Student: What kind of surface does this minibinder cover on its target, a SpoIIAA-like protein from Pontibacter?

The target is: MIIPNKFLKLDYNPTKDILLVDWPNMHSYTLPEVTYIINEVVETVRSYDIKRILTDTRQSKVTVPMEEYAGIINNLALQLASTRLQKFAKLKTPDPDRETISSNAAALVVGSIMYRSFESMEEAIEWLVES

The starting binder is: SKKEKKEEKKKLKARLKRLKAFKKREKKQYKENLKIAKKFPNYKQLEKLLKDHHKTNIAALDELIAEVKEKLKQ

Computed backbone of the complex, before any changes:
């Protein structure tokens, strides 16, 4: 099921309760624009009471400085912790700084949301549907 | 041309509306994040991180809003 969004590809599987988020290339976006786009994920999770996310950032590029980007990702993690989201799976980017930022943000909300980063879509989906 | 000037002004007005909406959402998100952060034992560290991001994001938004408003005066 495709959920309409101006910036994001949002594909929700209600049977598995997995939201697939395909991130756009954000190389030309400002800090407030990236902040807004990422917050659209939180609003979707709330509106559909989503329990599992699979995010694909493999083709997404960001030019926002990494310190500012970390602030965005920390805010995302805290906002998701206020929802009923249980699991967040990420397909790895080639950028080690972005991987570190994601791990650090997940650590802020340990006990609320389980987080893992994966090389393959199949492994991520298997983990997401585990009890 | 007169058509191009009208179209640019329309685009600028639409962008201004979006930036104001982004600022409103940022303020709401900040308040919510502060409430969520209180659930965690490292609240003081989280409060500092959230406040720094909020200040940076609001400053960027205010600068962009001012730029668009100035262009609309031309």
């Amino acid at each position: 099921m495709i959920i309409p969004n101006k910036f994001l590809k949002l594909d929700y599987n209600p049977t598995k309760d997995i939201l697939l988020v395909d991130w756009p290339n954000m190389h030309s976006y400002t800090l407030p624009e990236v902040t807004y786009i990422i917050n659209e994920v939180v609003e979707t999770v709330r509106s559909y009471d989503i329990k599992r996310i699979l995010t694909d950032t493999r083709q997404s590029k960001v030019t926002v400085p990494m310190e500012e980007y970390a602030g965005i990702i920390n805010n995302l993690a805290l906002q998701l912790a206020s929802t009923r989201l249980q699991k967040f799976a990420k397909l790895k980017t080639p950028d080690p700084d972005r991987e570190t930022i994601s791990s650090n943000a997940a650590a802020l909300v340990v006990g609320s949301i389980m987080y893992r980063s994966f090389e393959s879509m199949e492994e991520a989906i298997e983990w997401l549907v585990e009890s | 041309s007169k058509k191009e000037k009208k179209e640019e002004k329309k685009k600028l007005k639409a962008r201004l509306k979006r930036l104001k909406a982004f600022k409103k959402r940022e303020k709401k998100q900040y308040k919510e994040n502060l409430k969520i952060a209180k659930k965690f034992p490292n609240y003081k560290q989280l409060e500092k991180l959230l406040k720094d991001h909020h200040k940076t994001n609001i400053a960027a938004l205010d600068e962009l809003i001012a730029e668009v408003k100035e262009k609309l005066k031309q």

Tutor: A mostly helical one. The binder's two helices and connecting loop cover a patch around target L31, P32 and Y36, a polar stretch with N75 and Q79, and hydrophobic L78, L108 and V109. All structures and binding effects here are computed, not measured. Each step modifies the template, the best design so far.

Student: What comes of R25L and Q29G in helix 1, with L46F in helix 2?

Tutor: Binder R25 lies against target Y36 and pairs with E40, Q29 hydrogen-bonds to N39 and touches Q79, and L46 meets L108. The predicted loss is large. No reliable pose emerges, perhaps because polar contacts go and glycine weakens the helix.

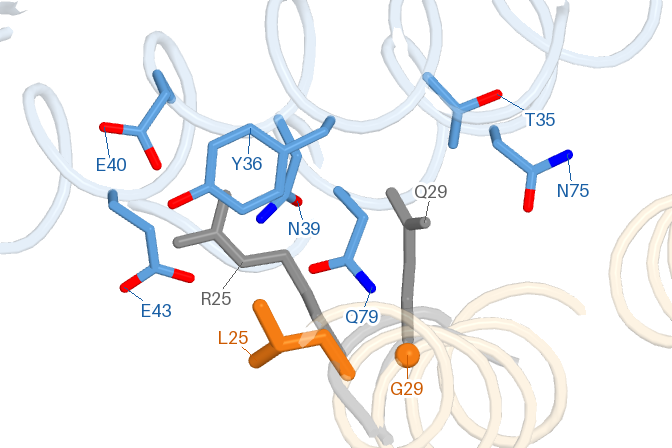
R25L and Q29G are overlaid on the template's pose near target Y36, N39 and E40, with old side chains gray, new ones orange and target residues blue. The close-ups each come from a single predicted structure, whose polar contacts are dashed; some don't hold up in repeat predictions, and the text doesn't count them.

Student: And R25A with H53S and A60N in helix 2?

Tutor: Besides R25's contacts, this involves binder H53 on target G71, I72 and N75, and A60 on P32. The variant ranks far worse. Its placement is uncertain, though shortening two long side chains may leave too little contact.

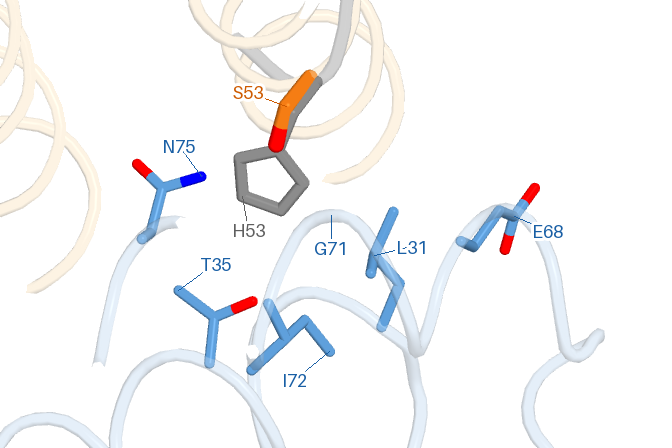
H53S is overlaid on the template's pose beside target G71, I72 and N75.

Student: What about F22I, H53L and N57V?

Tutor: F22 in helix 1 rests on target E33 and Y36, H53 covers the G71 patch, and N57 in helix 2 touches P32. The predicted effect is positive, and this becomes the template. L53 keeps histidine's partners, V57 adds target L31, and I22 only grazes P32 and Y36. Binder N42 gains a hydrogen bond to the L108 backbone. A more hydrophobic helix 2 plausibly helps, but no change is isolated.

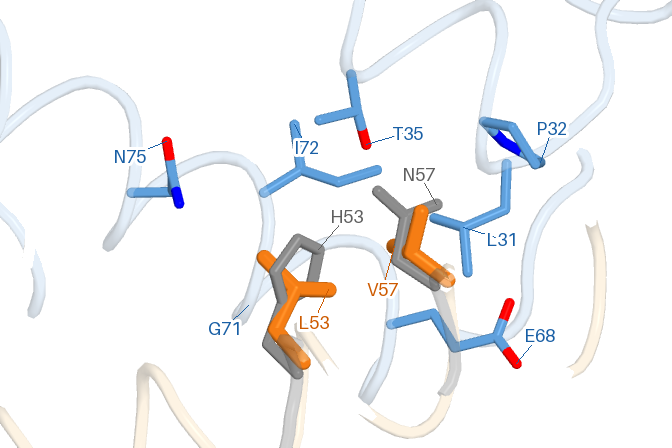
H53L and N57V appear with target L31, P32, G71 and I72.

Student: How do N33Q and L53N fare?

Tutor: N33 in helix 1 touches target Q79, while L53 covers G71, I72 and N75. The modelled interface deteriorates sharply. There is no dependable pose to inspect, but an amide may suit the largely nonpolar site poorly.

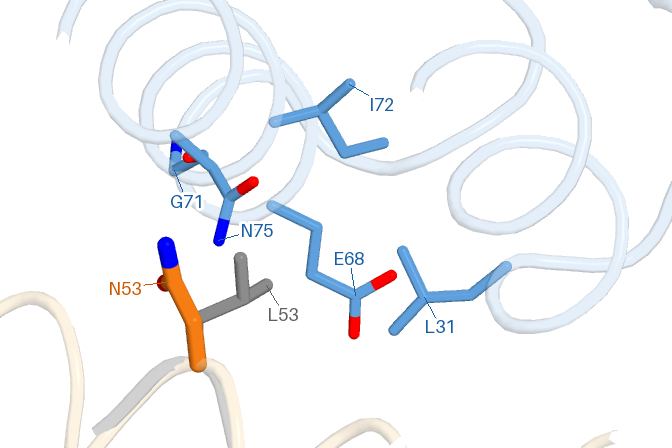
L53N is superimposed on the template's pose near target G71 and I72.

Student: Suppose the changes are I22W, I36N and L53S?

Tutor: I22 skims target P32 and Y36, I36 in helix 1 contacts L78 and S82, and L53 sits over G71. The predicted effect is strongly negative. No clear pose remains, possibly because two hydrophobic contacts turn polar together.

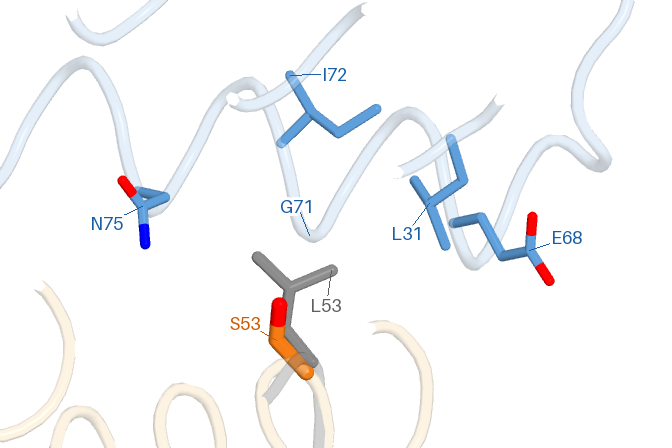
L53S is placed on the template's pose by target I72 and N75.

Student: What happens with N42D, L46I and L49W?

Tutor: N42 in the binder's loop bonds to the backbone of target L108, which both helix 2 leucines touch. This ranks far worse, without a trustworthy pose. Aspartate lacks asparagine's side-chain hydrogen-bond donor, and tryptophan might crowd the site.

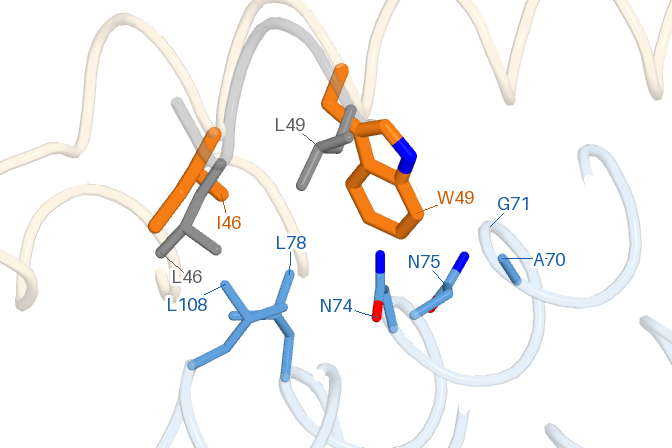
L49W and L46I are shown near target N74, L78 and L108.

Student: And I22W, Q29N and L61K?

Tutor: I22 brushes target P32 and Y36, Q29 now hydrogen-bonds to Q79, and L61 in helix 2 leans on P32. A large predicted loss follows. With the pose unresolved, extra bulk, a shorter amide and a new charge are all possible causes.

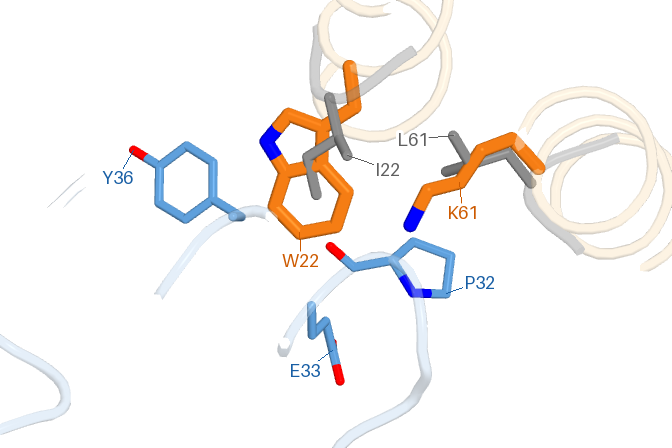
I22W and L61K are overlaid on the template's pose around target P32, E33 and Y36.

Student: What if Q29N comes with A37F?

Tutor: Q29 has its bond to target Q79, and A37 in helix 1 hardly reaches L78. The design ranks far worse and cannot be placed reliably. Asparagine may be too short for that bond, though the phenylalanine could also matter.

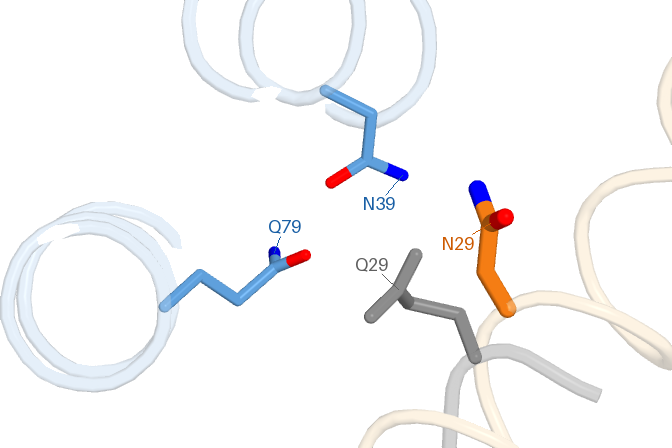
Q29N is drawn with target N39 and Q79.

Student: How about A37Y and V57N?

Tutor: A37 lies at the fringe of target L78, and V57 contacts L31 and P32. The predicted effect is negative. Y37 and N57 gain hydrogen bonds to target N75 and T35 respectively, yet binder N42 and L49 lose L108, and L50 loses L78. The new bonds apparently fail to compensate.

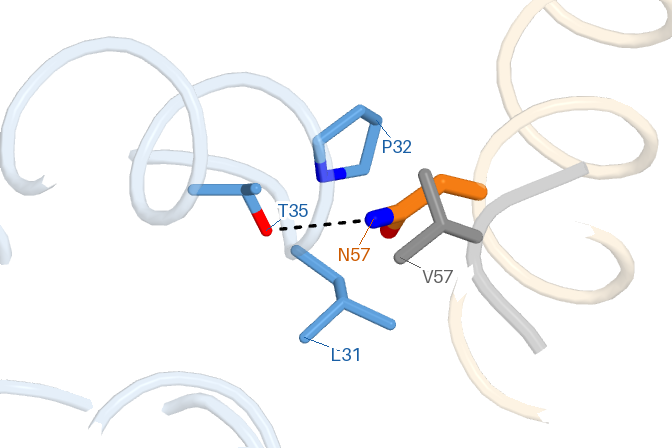
V57N appears beside target L31, P32 and T35.

Student: What do F40K and L53H do?

Tutor: F40 in the binder's loop nestles against target L78, A81 and V109, while L53 covers the G71 patch. The modelled interface deteriorates greatly. H53 hydrogen-bonds to N75, but K40 only skims L108, V109 and S112, and binder N42 and L49 lose L108. Lysine probably replaces the ring poorly among hydrophobic neighbours.

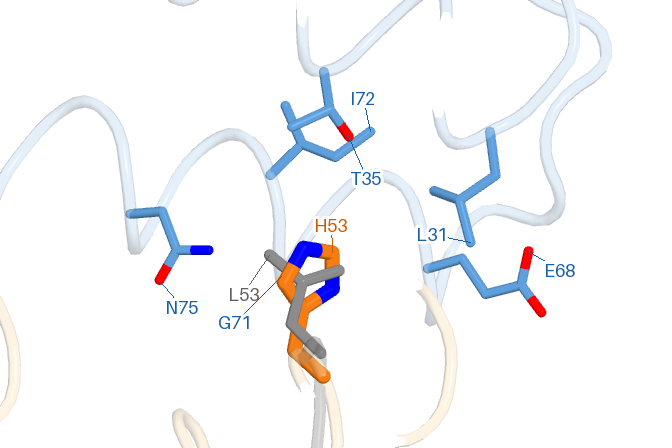
L53H is shown with target G71, I72 and N75.

Student: And R25E with A37T?

Tutor: R25 forms a salt bridge with target E40, and A37 grazes L78. The predicted loss is large. E25 lies against Y36 without the bridge, and T37 remains marginal. A negative charge near target E40 and E43 is likely unfavorable.

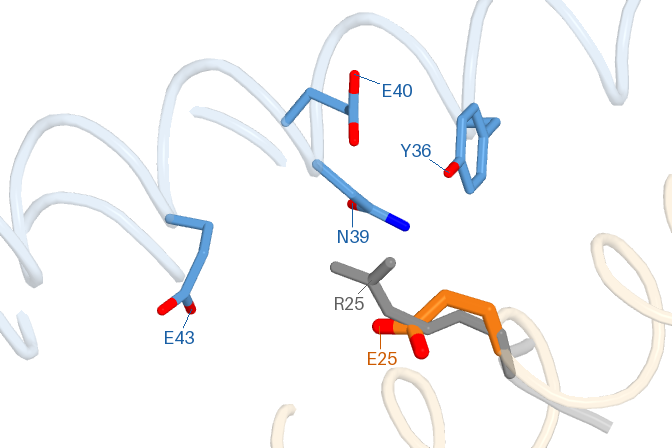
R25E appears among target Y36, E40 and E43.

Student: Where do I36N and L53T lead?

Tutor: I36 contacts target L78 and S82, and L53 spans G71, I72 and N75. The variant ranks worse. N36 just brushes S82, and T53 keeps only G71, suggesting that these polar replacements cover too little surface.

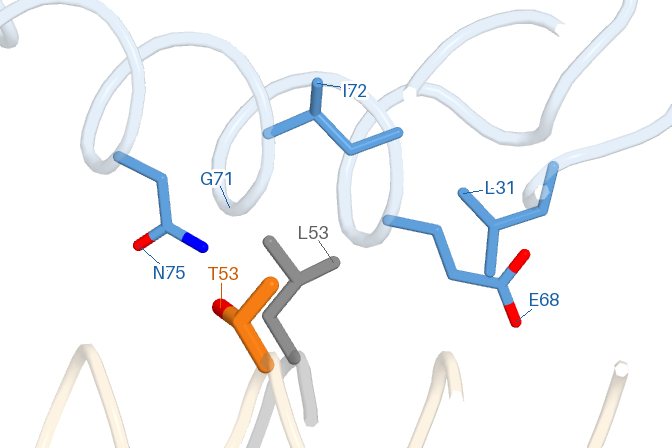
L53T is drawn near target G71, I72 and N75.

Student: What about R18W and L53M?

Tutor: R18 in helix 1 has no stable partner, and L53 has the same three. The predicted gain is large, and both changes enter the template. W18 lies against target F7 and Y36, M53 contacts L31, G71 and I72, and binder R15 pairs with target E33. The added aromatic packing is a plausible cause, although flexible methionine may contribute.

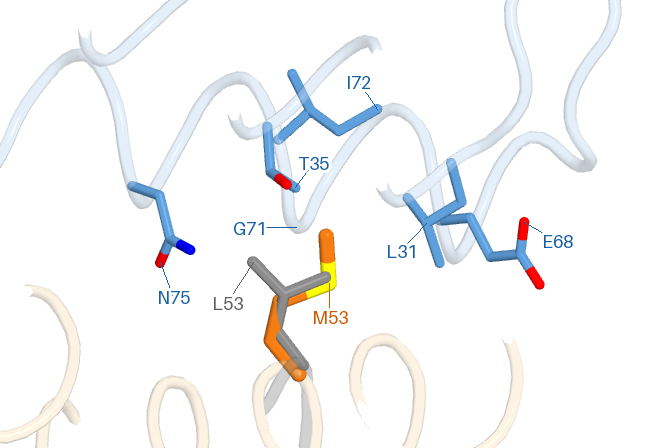
L53M is shown beside target L31, G71 and I72.

Student: How does a step with N33W, Q45L and T56K turn out?

Tutor: N33 now touches target L78. In helix 2, Q45 grazes L108, and T56 meets L31 and E68. The predicted effect is strongly negative. W33 reaches N39 and Q79, L45 stays peripheral, and K56 pairs with E67, while binder Q29 loses Q79. These contacts do not readily explain so large a drop.

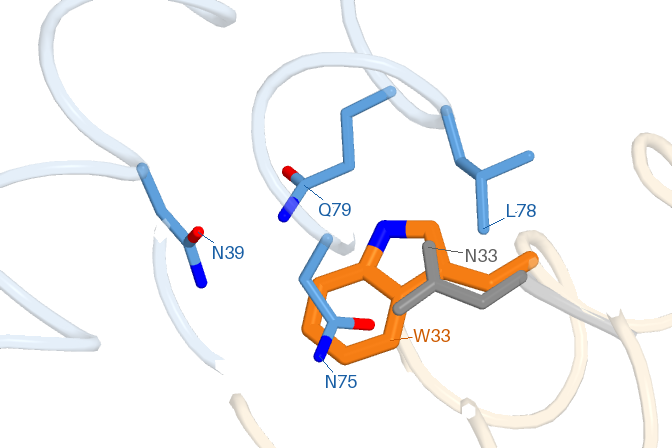
N33W appears with target N39, L78 and Q79.

Student: And E26L with L50V?

Tutor: E26 in helix 1 scarcely reaches target T35, and L50 in helix 2 rests on L78. The modelled interface improves, giving a new template. L26 settles against T35 and Y36, V50 only skims N75 and L78, and binder W18 gains a hydrogen bond to E33. Leucine probably suits the tyrosine ring and threonine methyl better than glutamate does.

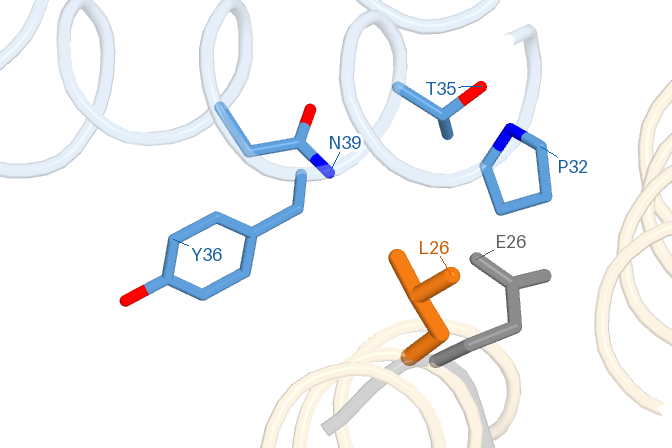
E26L is drawn beside target T35 and Y36.

Student: What follows from R25N, L26K and N42G?

Tutor: R25 currently touches target Y36 and pairs with E43, L26 covers T35 and Y36, and N42 bonds to L108. The design ranks far worse. No convincing pose appears, perhaps because two separate contact regions are disturbed at once.

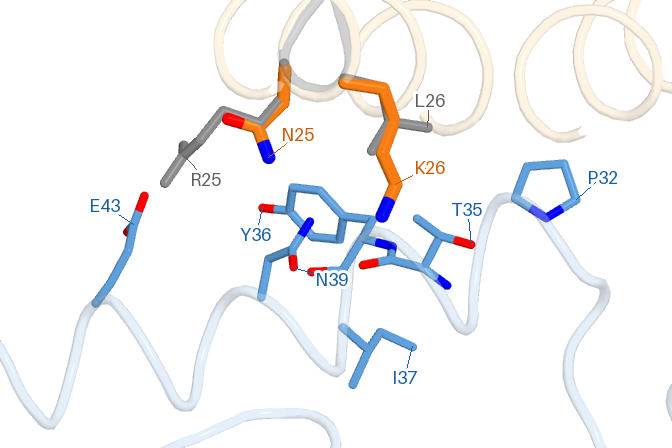
L26K and R25N are overlaid on the template's pose near target T35, Y36 and E43.

Student: What about I22F and L49D?

Tutor: I22 now contacts target E33 and Y36, and L49 touches L108. There is a large predicted loss. F22 meets P32, T35 and Y36, but binder W18 loses F7 and its bond to E33, L26 loses T35, and D49 finds no lasting partner. The ring may displace its neighbours, while aspartate likely suits L108 poorly.

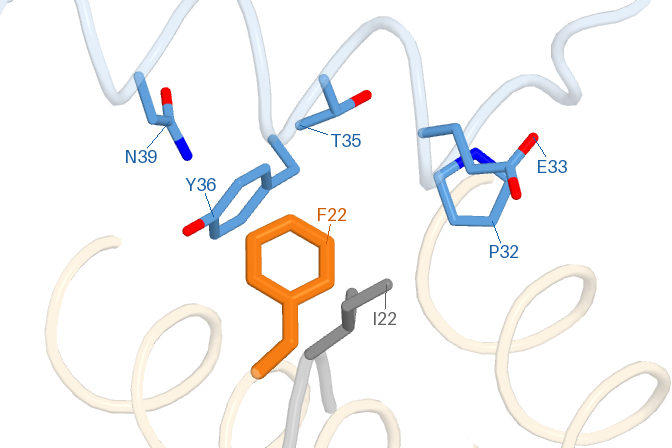
I22F is shown among target P32, T35 and Y36.

Student: And A60S with L61A?

Tutor: Both helix 2 residues rest on target P32. The variant ranks better, so both changes stay. S60 and A61 still touch P32, and binder R25 loses its bridge to E43. The contacts leave this gain unexplained.

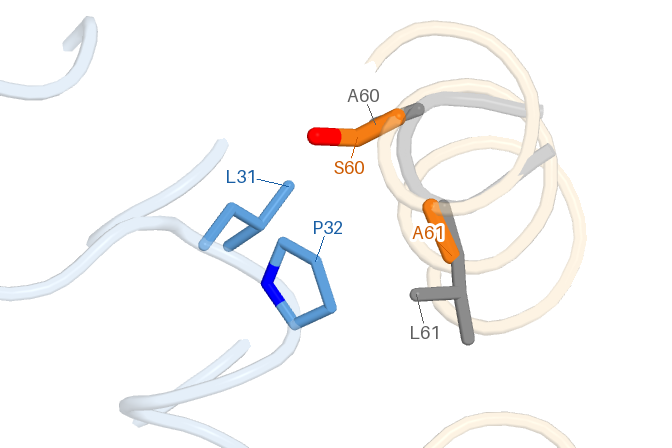
A60S and L61A appear beside target L31 and P32.

Student: Which design is best overall?

Tutor: That one, which ranks far better than the start in the predictions. It carries R18W, F22I, E26L, L50V, H53M, N57V, A60S and L61A.

Its sequence is: SKKEKKEEKKKLKARLKWLKAIKKRLKKQYKENLKIAKKFPNYKQLEKLVKDMHKTVIASADELIAEVKEKLKQ

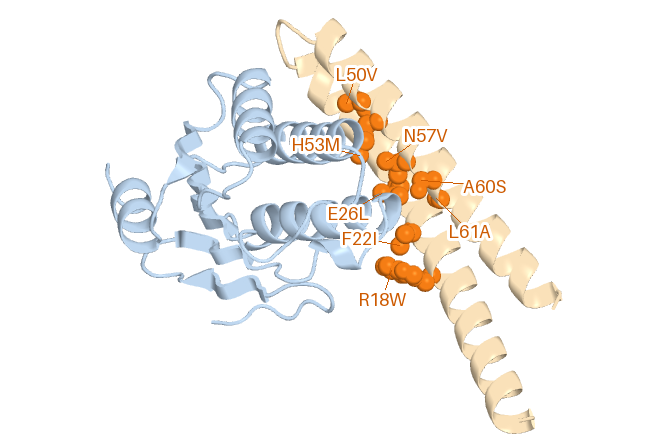
The whole final complex shows the target in pale blue and the binder in pale orange, with side chains that differ from the start as orange spheres.

Student: So what does this target want from a binder?

Tutor: Since the changes come in groups, individual preferences are inferences. The predictions favor hydrophobic cover around target Y36, with an aromatic at binder position 18 and aliphatic side chains at 22 and 26. They favor methionine or leucine at 53 over target G71 and I72, and valine at 57 against L31 and P32, with small residues sufficient at 60 and 61. Binder I36, F40, L46 and L49 supply nonpolar contact around target L78 and L108.

The favored polar residues are arginine at 15 and 25, near the target's glutamates, and amides at 29, 33 and 42, bonding to target Q79, N75 and the L108 backbone. The predictions argue against large rings at 22, an acid at 25, charges at 40 or 49, and small polar residues at 36 or 53.